Designing a nanobody against a CENP-V/GFA domain

The target is a CENP-V/GFA domain-containing protein from Gammaproteobacteria.

Target sequence: MTIACTCPCGHTTIAFSGEPVLRVHCHCRICQKVYDADYADFVMLSARQIARPQASDIRYAKHRPPPAVRRGTCPNCEHPVVAWMPLAPFLGLAFVPTANLPAGVKLPEPALHSFYHRRVKHVQDDVPKVAGYWASQWAVVRRFFTAWWLRGSRRG

Starting nanobody, numbered sequentially rather than by an antibody scheme: QVQLQESGGGLVQAGGSLRLSCAASGTDSSRNPMGWYRQAPGKQREWVAGIRSIGRANYADFVKGRFTISRDNAKNTVFLQMNSLKPEDTAVYYCNRMEGGYEEERNPWGKGTQVTVSS

Folding the sequences together gives this model.
Amino acid sequence: MTIACTCPCGHTTIAFSGEPVLRVHCHCRICQKVYDADYADFVMLSARQIARPQASDIRYAKHRPPPAVRRGTCPNCEHPVVAWMPLAPFLGLAFVPTANLPAGVKLPEPALHSFYHRRVKHVQDDVPKVAGYWASQWAVVRRFFTAWWLRGSRRG
Amino acid sequence: QVQLQESGGGLVQAGGSLRLSCAASGTDSSRNPMGWYRQAPGKQREWVAGIRSIGRANYADFVKGRFTISRDNAKNTVFLQMNSLKPEDTAVYYCNRMEGGYEEERNPWGKGTQVTVSS
Repeated sequence: MTIACTCPCGHTTIAFSGEPVLRVHCHCRICQKVYDADYADFVMLSARQIARPQASDIRYAKHRPPPAVRRGTCPNCEHPVVAWMPLAPFLGLAFVPTANLPAGVKLPEPALHSFYHRRVKHVQDDVPKVAGYWASQWAVVRRFFTAWWLRGSRRG
Repeated sequence: QVQLQESGGGLVQAGGSLRLSCAASGTDSSRNPMGWYRQAPGKQREWVAGIRSIGRANYADFVKGRFTISRDNAKNTVFLQMNSLKPEDTAVYYCNRMEGGYEEERNPWGKGTQVTVSS
């Protein structure tokens, strides 16, 4: 099943197959700027779940090593549409803003607030909050692959 | 959640102007992009204009040069100045946070404000 994610203005669409693996609230400063919000709310996927990129209008920011995250935005409304983090040849992660998902898509609960030391303000909820760059990176990666492994186990 | 109250609509002749206001309350919205949308009878709601927290605005092609979106973050208010109105601009106008919105977490729509442009 393919899910089409559209920016708020309707110009750019990104499609993926299967289900989102993990949902994250990221408080890093780049995410704050790109999402124009106190924190970014996105789902994480394997890059292979994203349908082959169409010749769609996506404006990418220059990536910065390491870790390199290529952040794509809509050229019309400037909202985020997709981001990529390559981990190895043929292995990468993708990030899709939750706000771009169509109505009726079932989402996982947020797994964590990452980079919480950069928060604009405290968020009162029961979601785990992780501070520190390395702790945040580890928490996100660990939770992503744990969730991915559990999905593989269910398929048996 | 952001509670939204649209106002400023009305009946106007073609070529006229209206200024819509959107008062936001509840959760602080000054840090989020805000947008205006419209829905004509029998049509799907469509995006009209958006404004980022720093004031940068974007517009749908069908309103460029005629509409201007602005915000006053101190008052948590977003405005839409509509000039050179056409009969096809007739719709209920809504403001909201700019989100695609899955239903569980989408900010509820307000009642909107009716804009009617007579020929």

Every structure and outcome here is a computed prediction, and no binding has been measured.

Trial 1. What happens when the binder takes Pro33Val in CDR1 and Ser53Asp in CDR2?

Result: The pair is computed to be strongly unfavorable, so the starting design remains the reference, the design to beat. Both original residues meet target Asp36, Pro33 by packing and Ser53 by hydrogen bonds. The variant cannot be placed reliably. Repulsion between the aspartates is plausible, but the changes are not tested separately.

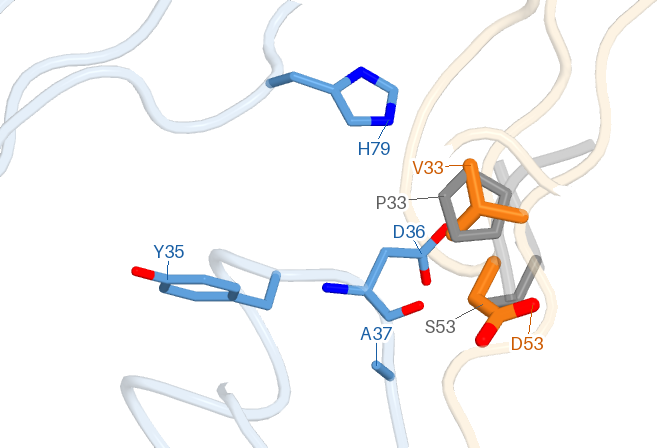
Pro33Val and Ser53Asp overlaid on the reference pose near target Asp36 and His79, with old side chains gray, new ones orange and target residues blue. Each close-up shows one of several predicted models, with close polar atoms joined by dashes; the description keeps to bonds found in a majority of the models.

Trial 2. How does Tyr102Leu in CDR3 fare?

Result: It is computed to be neutral and is not kept. Tyrosine rests against target Thr98 and Leu107, while leucine reaches only Leu107. The ring seems dispensable in this pose.

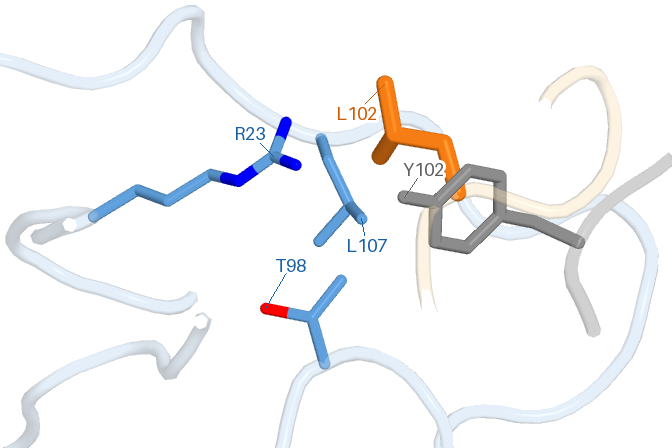
Tyr102Leu near target Thr98 and Leu107, with the old binder overlaid on the new pose.

Trial 3. What does Ser53Lys do?

Result: The modelled interface deteriorates sharply, leaving no dependable pose. Serine bonds to target Asp36 through both backbone and side chain. Although lysine offers a complementary charge, it is probably too long for that close arrangement.

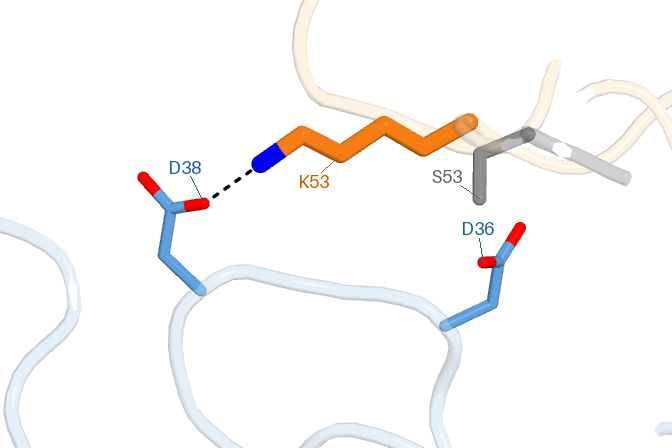
Ser53Lys beside target Asp36 and Asp38.

Trial 4. What follows from Arg52Pro in CDR2?

Result: This change is computed to be highly unfavorable. Arg52 hydrogen-bonds to the backbone of target Lys33 and lies against Asp36, whereas the variant's placement is uncertain. Proline cannot supply that bond and may also distort the loop.

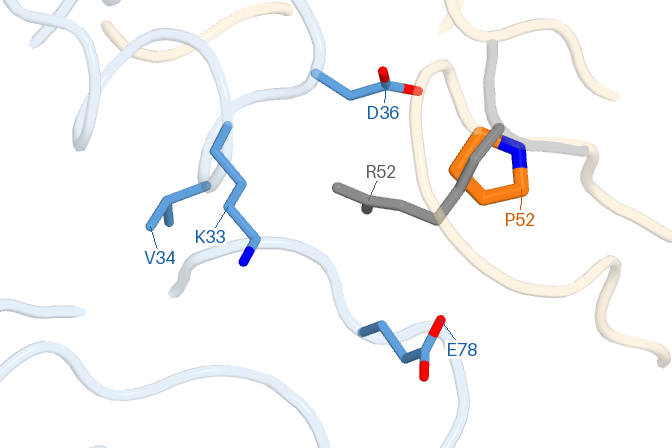
Arg52Pro overlaid on the reference pose near target Lys33 and Asp36.

Trial 5. What about Arg52Tyr?

Result: The modelled interface holds level, and the reference keeps arginine. Tyrosine packs against target Asp36 and Glu78 and bonds to the backbone of Cys77, Glu78 and His79. These gains may offset losing the Lys33 bond and the contact between binder Tyr102 and target Leu107.

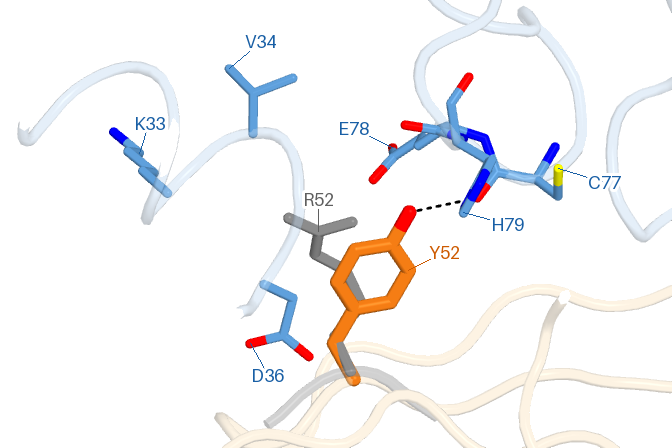
Arg52Tyr among target Lys33, Asp36, Cys77, Glu78 and His79.

Trial 6. How does Arg52Leu combine with Gly100Phe in CDR3?

Result: The combination is computed to be very unfavorable, with no trustworthy pose. Leucine cannot make arginine's side-chain hydrogen bond, and phenylalanine adds bulk where Gly100 pairs backbones with target Ala99. Either could be responsible.

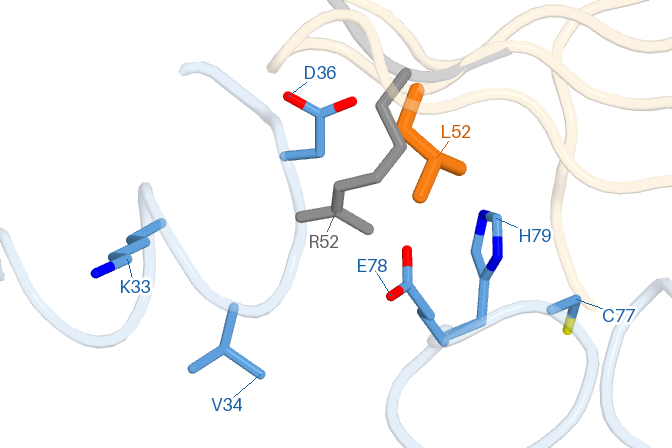
Arg52Leu overlaid on the reference pose near target Lys33, Asp36 and Glu78.

Trial 7. What is the effect of Gly101Ser in CDR3?

Result: The modelled interface improves, making this the reference. Glycine bonds backbone to backbone with target Ala99, while serine bonds to the backbone of target Leu101. Its small hydroxyl appears to suit the exposed backbone here.

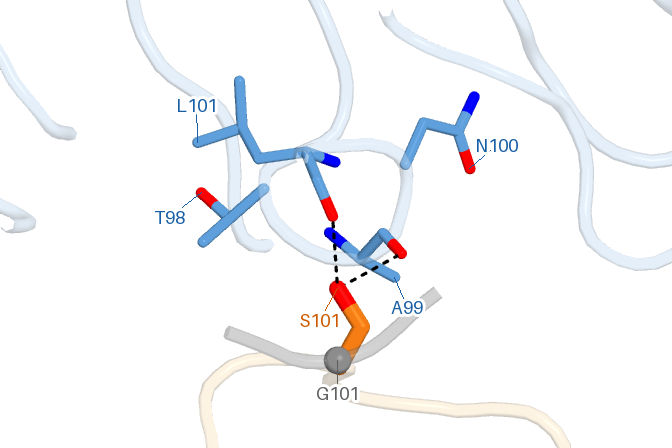
Gly101Ser beside target Ala99 and Leu101.

Trial 8. What comes of Arg56Phe in CDR2 with Tyr102Phe?

Result: The modelled interface deteriorates severely, and no reliable pose emerges. In the reference, Arg56 forms a salt bridge with target Glu78, and Tyr102 rests on target Val105 and Leu107. Since leucine was tolerated at 102, the lost charge at 56 is the likelier cause, though it is not isolated.

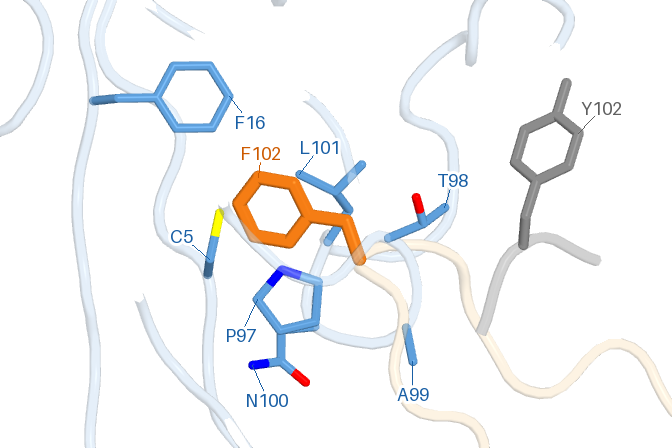
Tyr102Phe overlaid on the reference pose near target Phe16, Thr98 and Leu101.

Trial 9. Where do Asn58Val in CDR2 and Glu99Asp in CDR3 lead?

Result: Together they are computed to be favorable, and both enter the reference. Valine retains asparagine's contact with target Cys77 and replaces its hydrogen bond to Glu78 with packing. Binder residue 99 only grazes the target before and after. The pose shifts, Ser101 loses its bond to target Leu101, and binder Glu105 no longer sits near target Asp41. Nonpolar packing and reduced repulsion may both contribute.

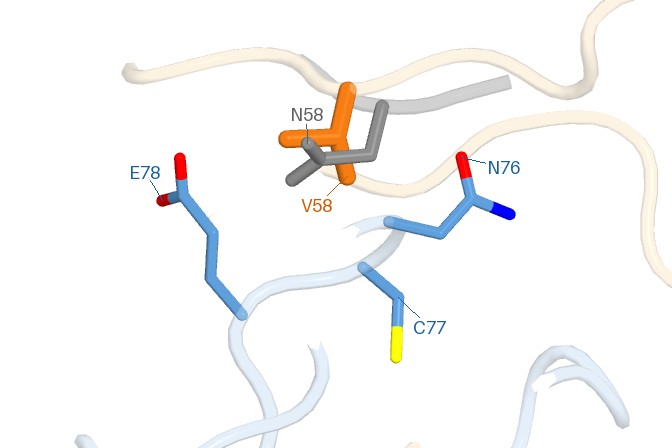
Asn58Val beside target Asn76, Cys77 and Glu78.

Trial 10. What if Arg52Gln and Tyr59Phe in CDR2 accompany Asp99Asn?

Result: The modelled interface is about as good as before, so none is kept. Gln52 bonds to target Glu78 in place of arginine's contacts with Lys33 and Asp36. Asn99 bonds to the backbone of target Tyr35 and Asp36, residue 59 still skims target Asn76, and framework Trp47 gains contact with target Pro8. Gains and losses may cancel.

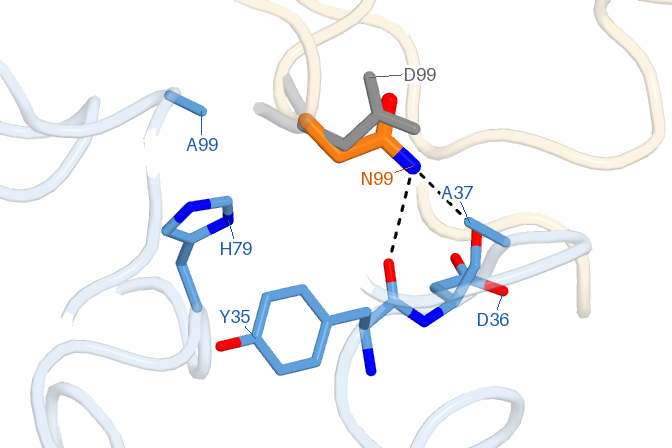
Asp99Asn near target Tyr35, Asp36 and His79.

Trial 11. How does the binder respond to Pro33Arg with Arg56Asn?

Result: These changes are computed to be markedly unfavorable. Arg33 keeps proline's packing against target Asp36 and adds bonds to the backbone of Val34, Asp36 and Glu78. Binder Trp47 and Asp99 also gain contacts. However, Asn56 gives up the salt bridge to target Glu78, and binder Arg52 stops packing against Asp36. Those losses may outweigh everything added.

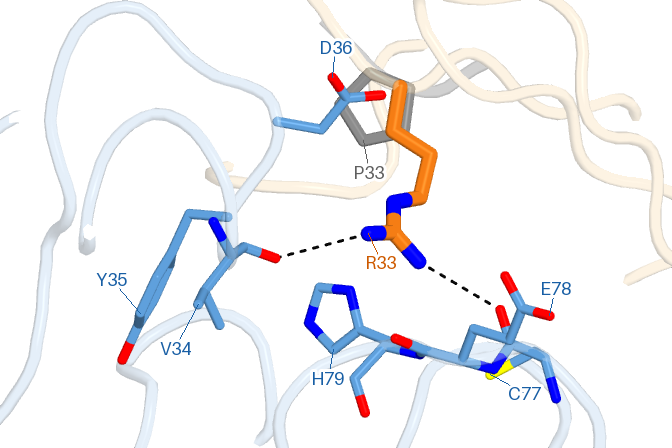
Pro33Arg among target Val34, Asp36 and Glu78.

Trial 12. What do Asn32Tyr in CDR1 and Arg52Lys produce?

Result: The modelled interface deteriorates. Where asparagine made little contact, Tyr32 packs against target Ala37 and Asp38 and bonds to the latter, while binder Trp47 reaches target Pro8. Lys52 preserves arginine's charge but loses its hold on target Lys33 and Asp36. Either change could carry the cost.

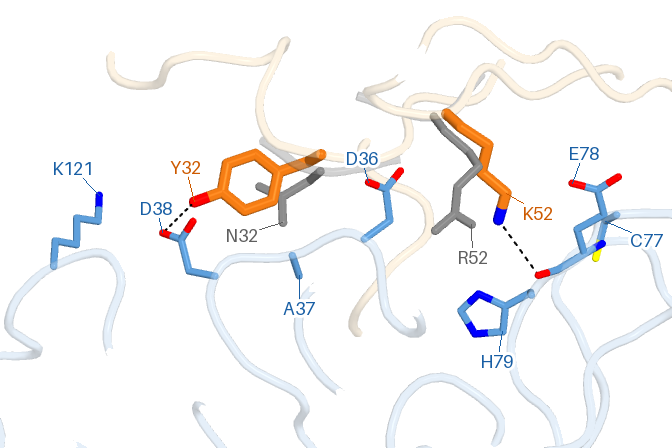
Arg52Lys and Asn32Tyr near target Asp36, Ala37, Asp38 and Glu78.

Trial 13. How does Ile54Glu in CDR2 turn out?

Result: It is computed to be favorable and joins the reference. Isoleucine has no consistent target contact, and glutamate sits near target Asp36, where repulsion would be expected. The contacts do not explain this gain.

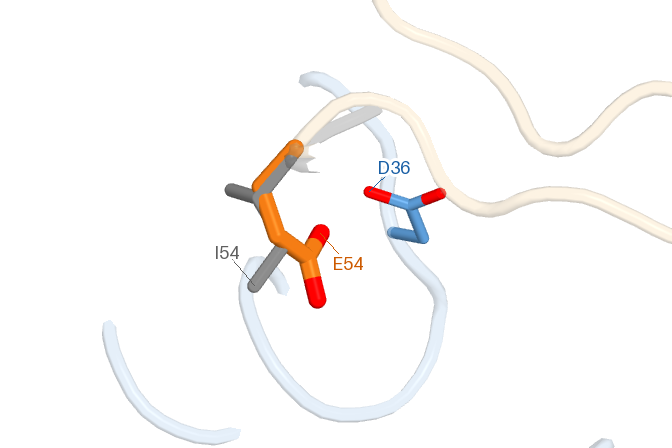
Ile54Glu near target Asp36.

Trial 14. What does Asn32Tyr do alone?

Result: The modelled interface deteriorates greatly. Tyrosine again replaces glancing contacts with packing on target Ala37 and a bond to Asp38. These contacts do not account for the loss, but the change evidently carries its own cost in this reference, perhaps through bulk.

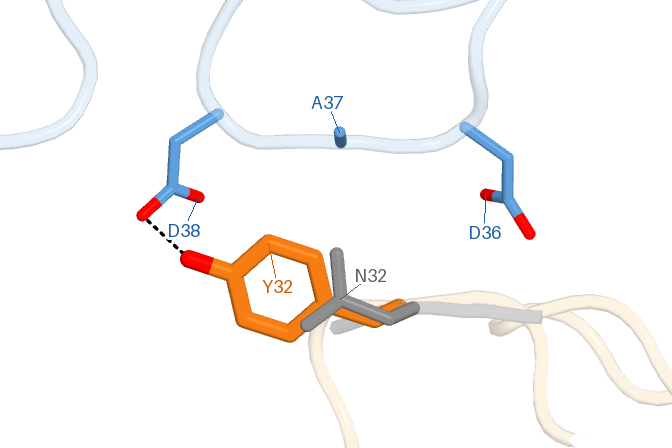
Asn32Tyr beside target Asp36, Ala37 and Asp38.

Trial 15. What happens with Arg31Lys and Pro33Tyr, both in CDR1?

Result: The pair is computed to be unfavorable. Lys31 loses arginine's salt bridge to target Asp38, while Tyr33 adds bonds to target Asp36 and Cys77 and packing on His79. Elsewhere, binder Asp28 gains a salt bridge to target Lys121, and binder Tyr102 leaves target Thr98. Once more, extra contacts at 33 accompany a poorer prediction.

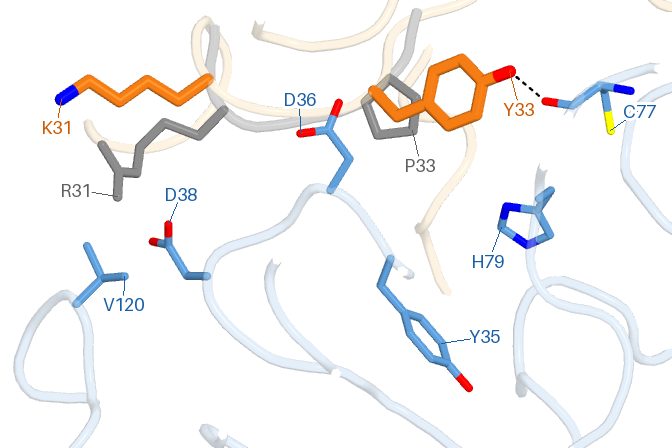
Pro33Tyr and Arg31Lys near target Asp36, Asp38, Cys77 and His79.

Trial 16. What follows from Glu103Tyr, Glu104Asn and Glu105Pro in CDR3?

Result: The modelled interface improves, and all three pass into the reference. Glu103 had a salt bridge to target Arg23 but lay near acidic Asp41; Tyr103 instead rests on target Thr6. Neither of the other glutamates made steady contact. Asn104 now packs against target Pro102 and Ala103 and pairs backbones with Ala103, which Pro105 brushes.

The pose shifts too. Binder Tyr37, Met98 and Ser101 gain hydrogen bonds to target Pro8, His79 and Ala99, respectively, while binder Tyr102 leaves target Thr98 and Leu107. A less acidic loop may settle better against this uncharged surface, but no single change can take the credit.

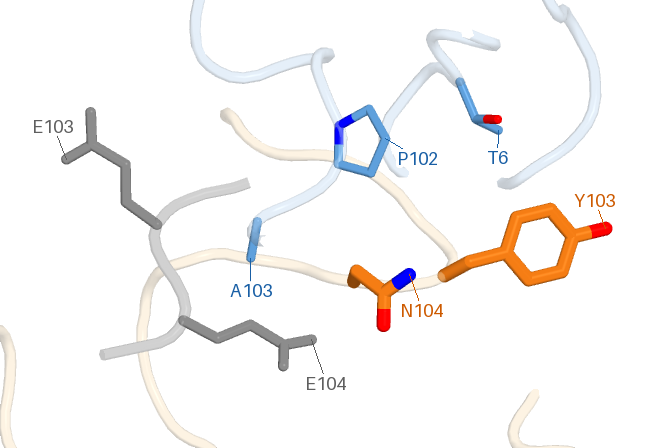
Glu103Tyr and Glu104Asn near target Thr6, Pro102 and Ala103, with the old binder overlaid on the new pose.

Trial 17. How does Arg31Lys fare by itself?

Result: It is computed to be unfavorable, so arginine stays. In this reference, Arg31 bonds to the backbone of target Gln32 and lies against Ala37. Lysine holds no lasting contact, and binder Met98 loses its bond to target His79. Arginine's reach and branched tip probably matter beyond its charge.

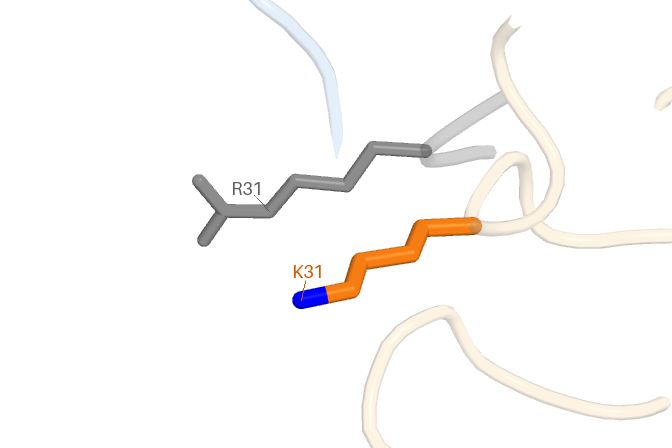
Arg31Lys, with the old binder overlaid on the new pose.

The best design comes from trial 16 and is computed to be far more favorable than the start, with a confidently predicted interface. It carries Ile54Glu, Asn58Val, Glu99Asp, Gly101Ser, Glu103Tyr, Glu104Asn and Glu105Pro.

Its sequence: QVQLQESGGGLVQAGGSLRLSCAASGTDSSRNPMGWYRQAPGKQREWVAGIRSEGRAVYADFVKGRFTISRDNAKNTVFLQMNSLKPEDTAVYYCNRMDGSYYNPRNPWGKGTQVTVSS

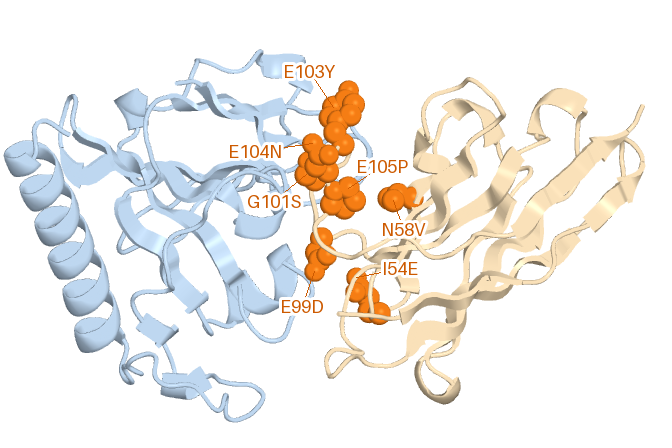
The whole final complex, with the target pale blue, the binder pale orange and side chains that differ from the start as orange spheres.

What does this target want from a binder? The predictions favor surrounding target Asp36 with compact Pro33, small polar Ser53 and a side chain at 52 that reaches a hydrogen-bond partner, such as arginine or tyrosine. They favor arginine at 31, arginine at 56 opposite target Glu78, and nonpolar Trp47, Val58 and Met98 around target Cys77. Glutamate at 54 is also favored, for unclear reasons.

In CDR3, the predictions favor serine at 101 and uncharged residues at 103 to 105. In the resulting pose, Tyr102 lies along the target stretch from Thr6 to Gly10, while Asn104 and Arg106 bond to the backbone around target Ala103.

They argue against lysine at 31 or 53, proline at 52 and tyrosine at 32. Replacing Pro33 or Arg56, or introducing Asp53, Leu52 or Phe100, also looks risky, although that evidence comes only from paired changes. Added contacts alone are a poor guide to predicted binding.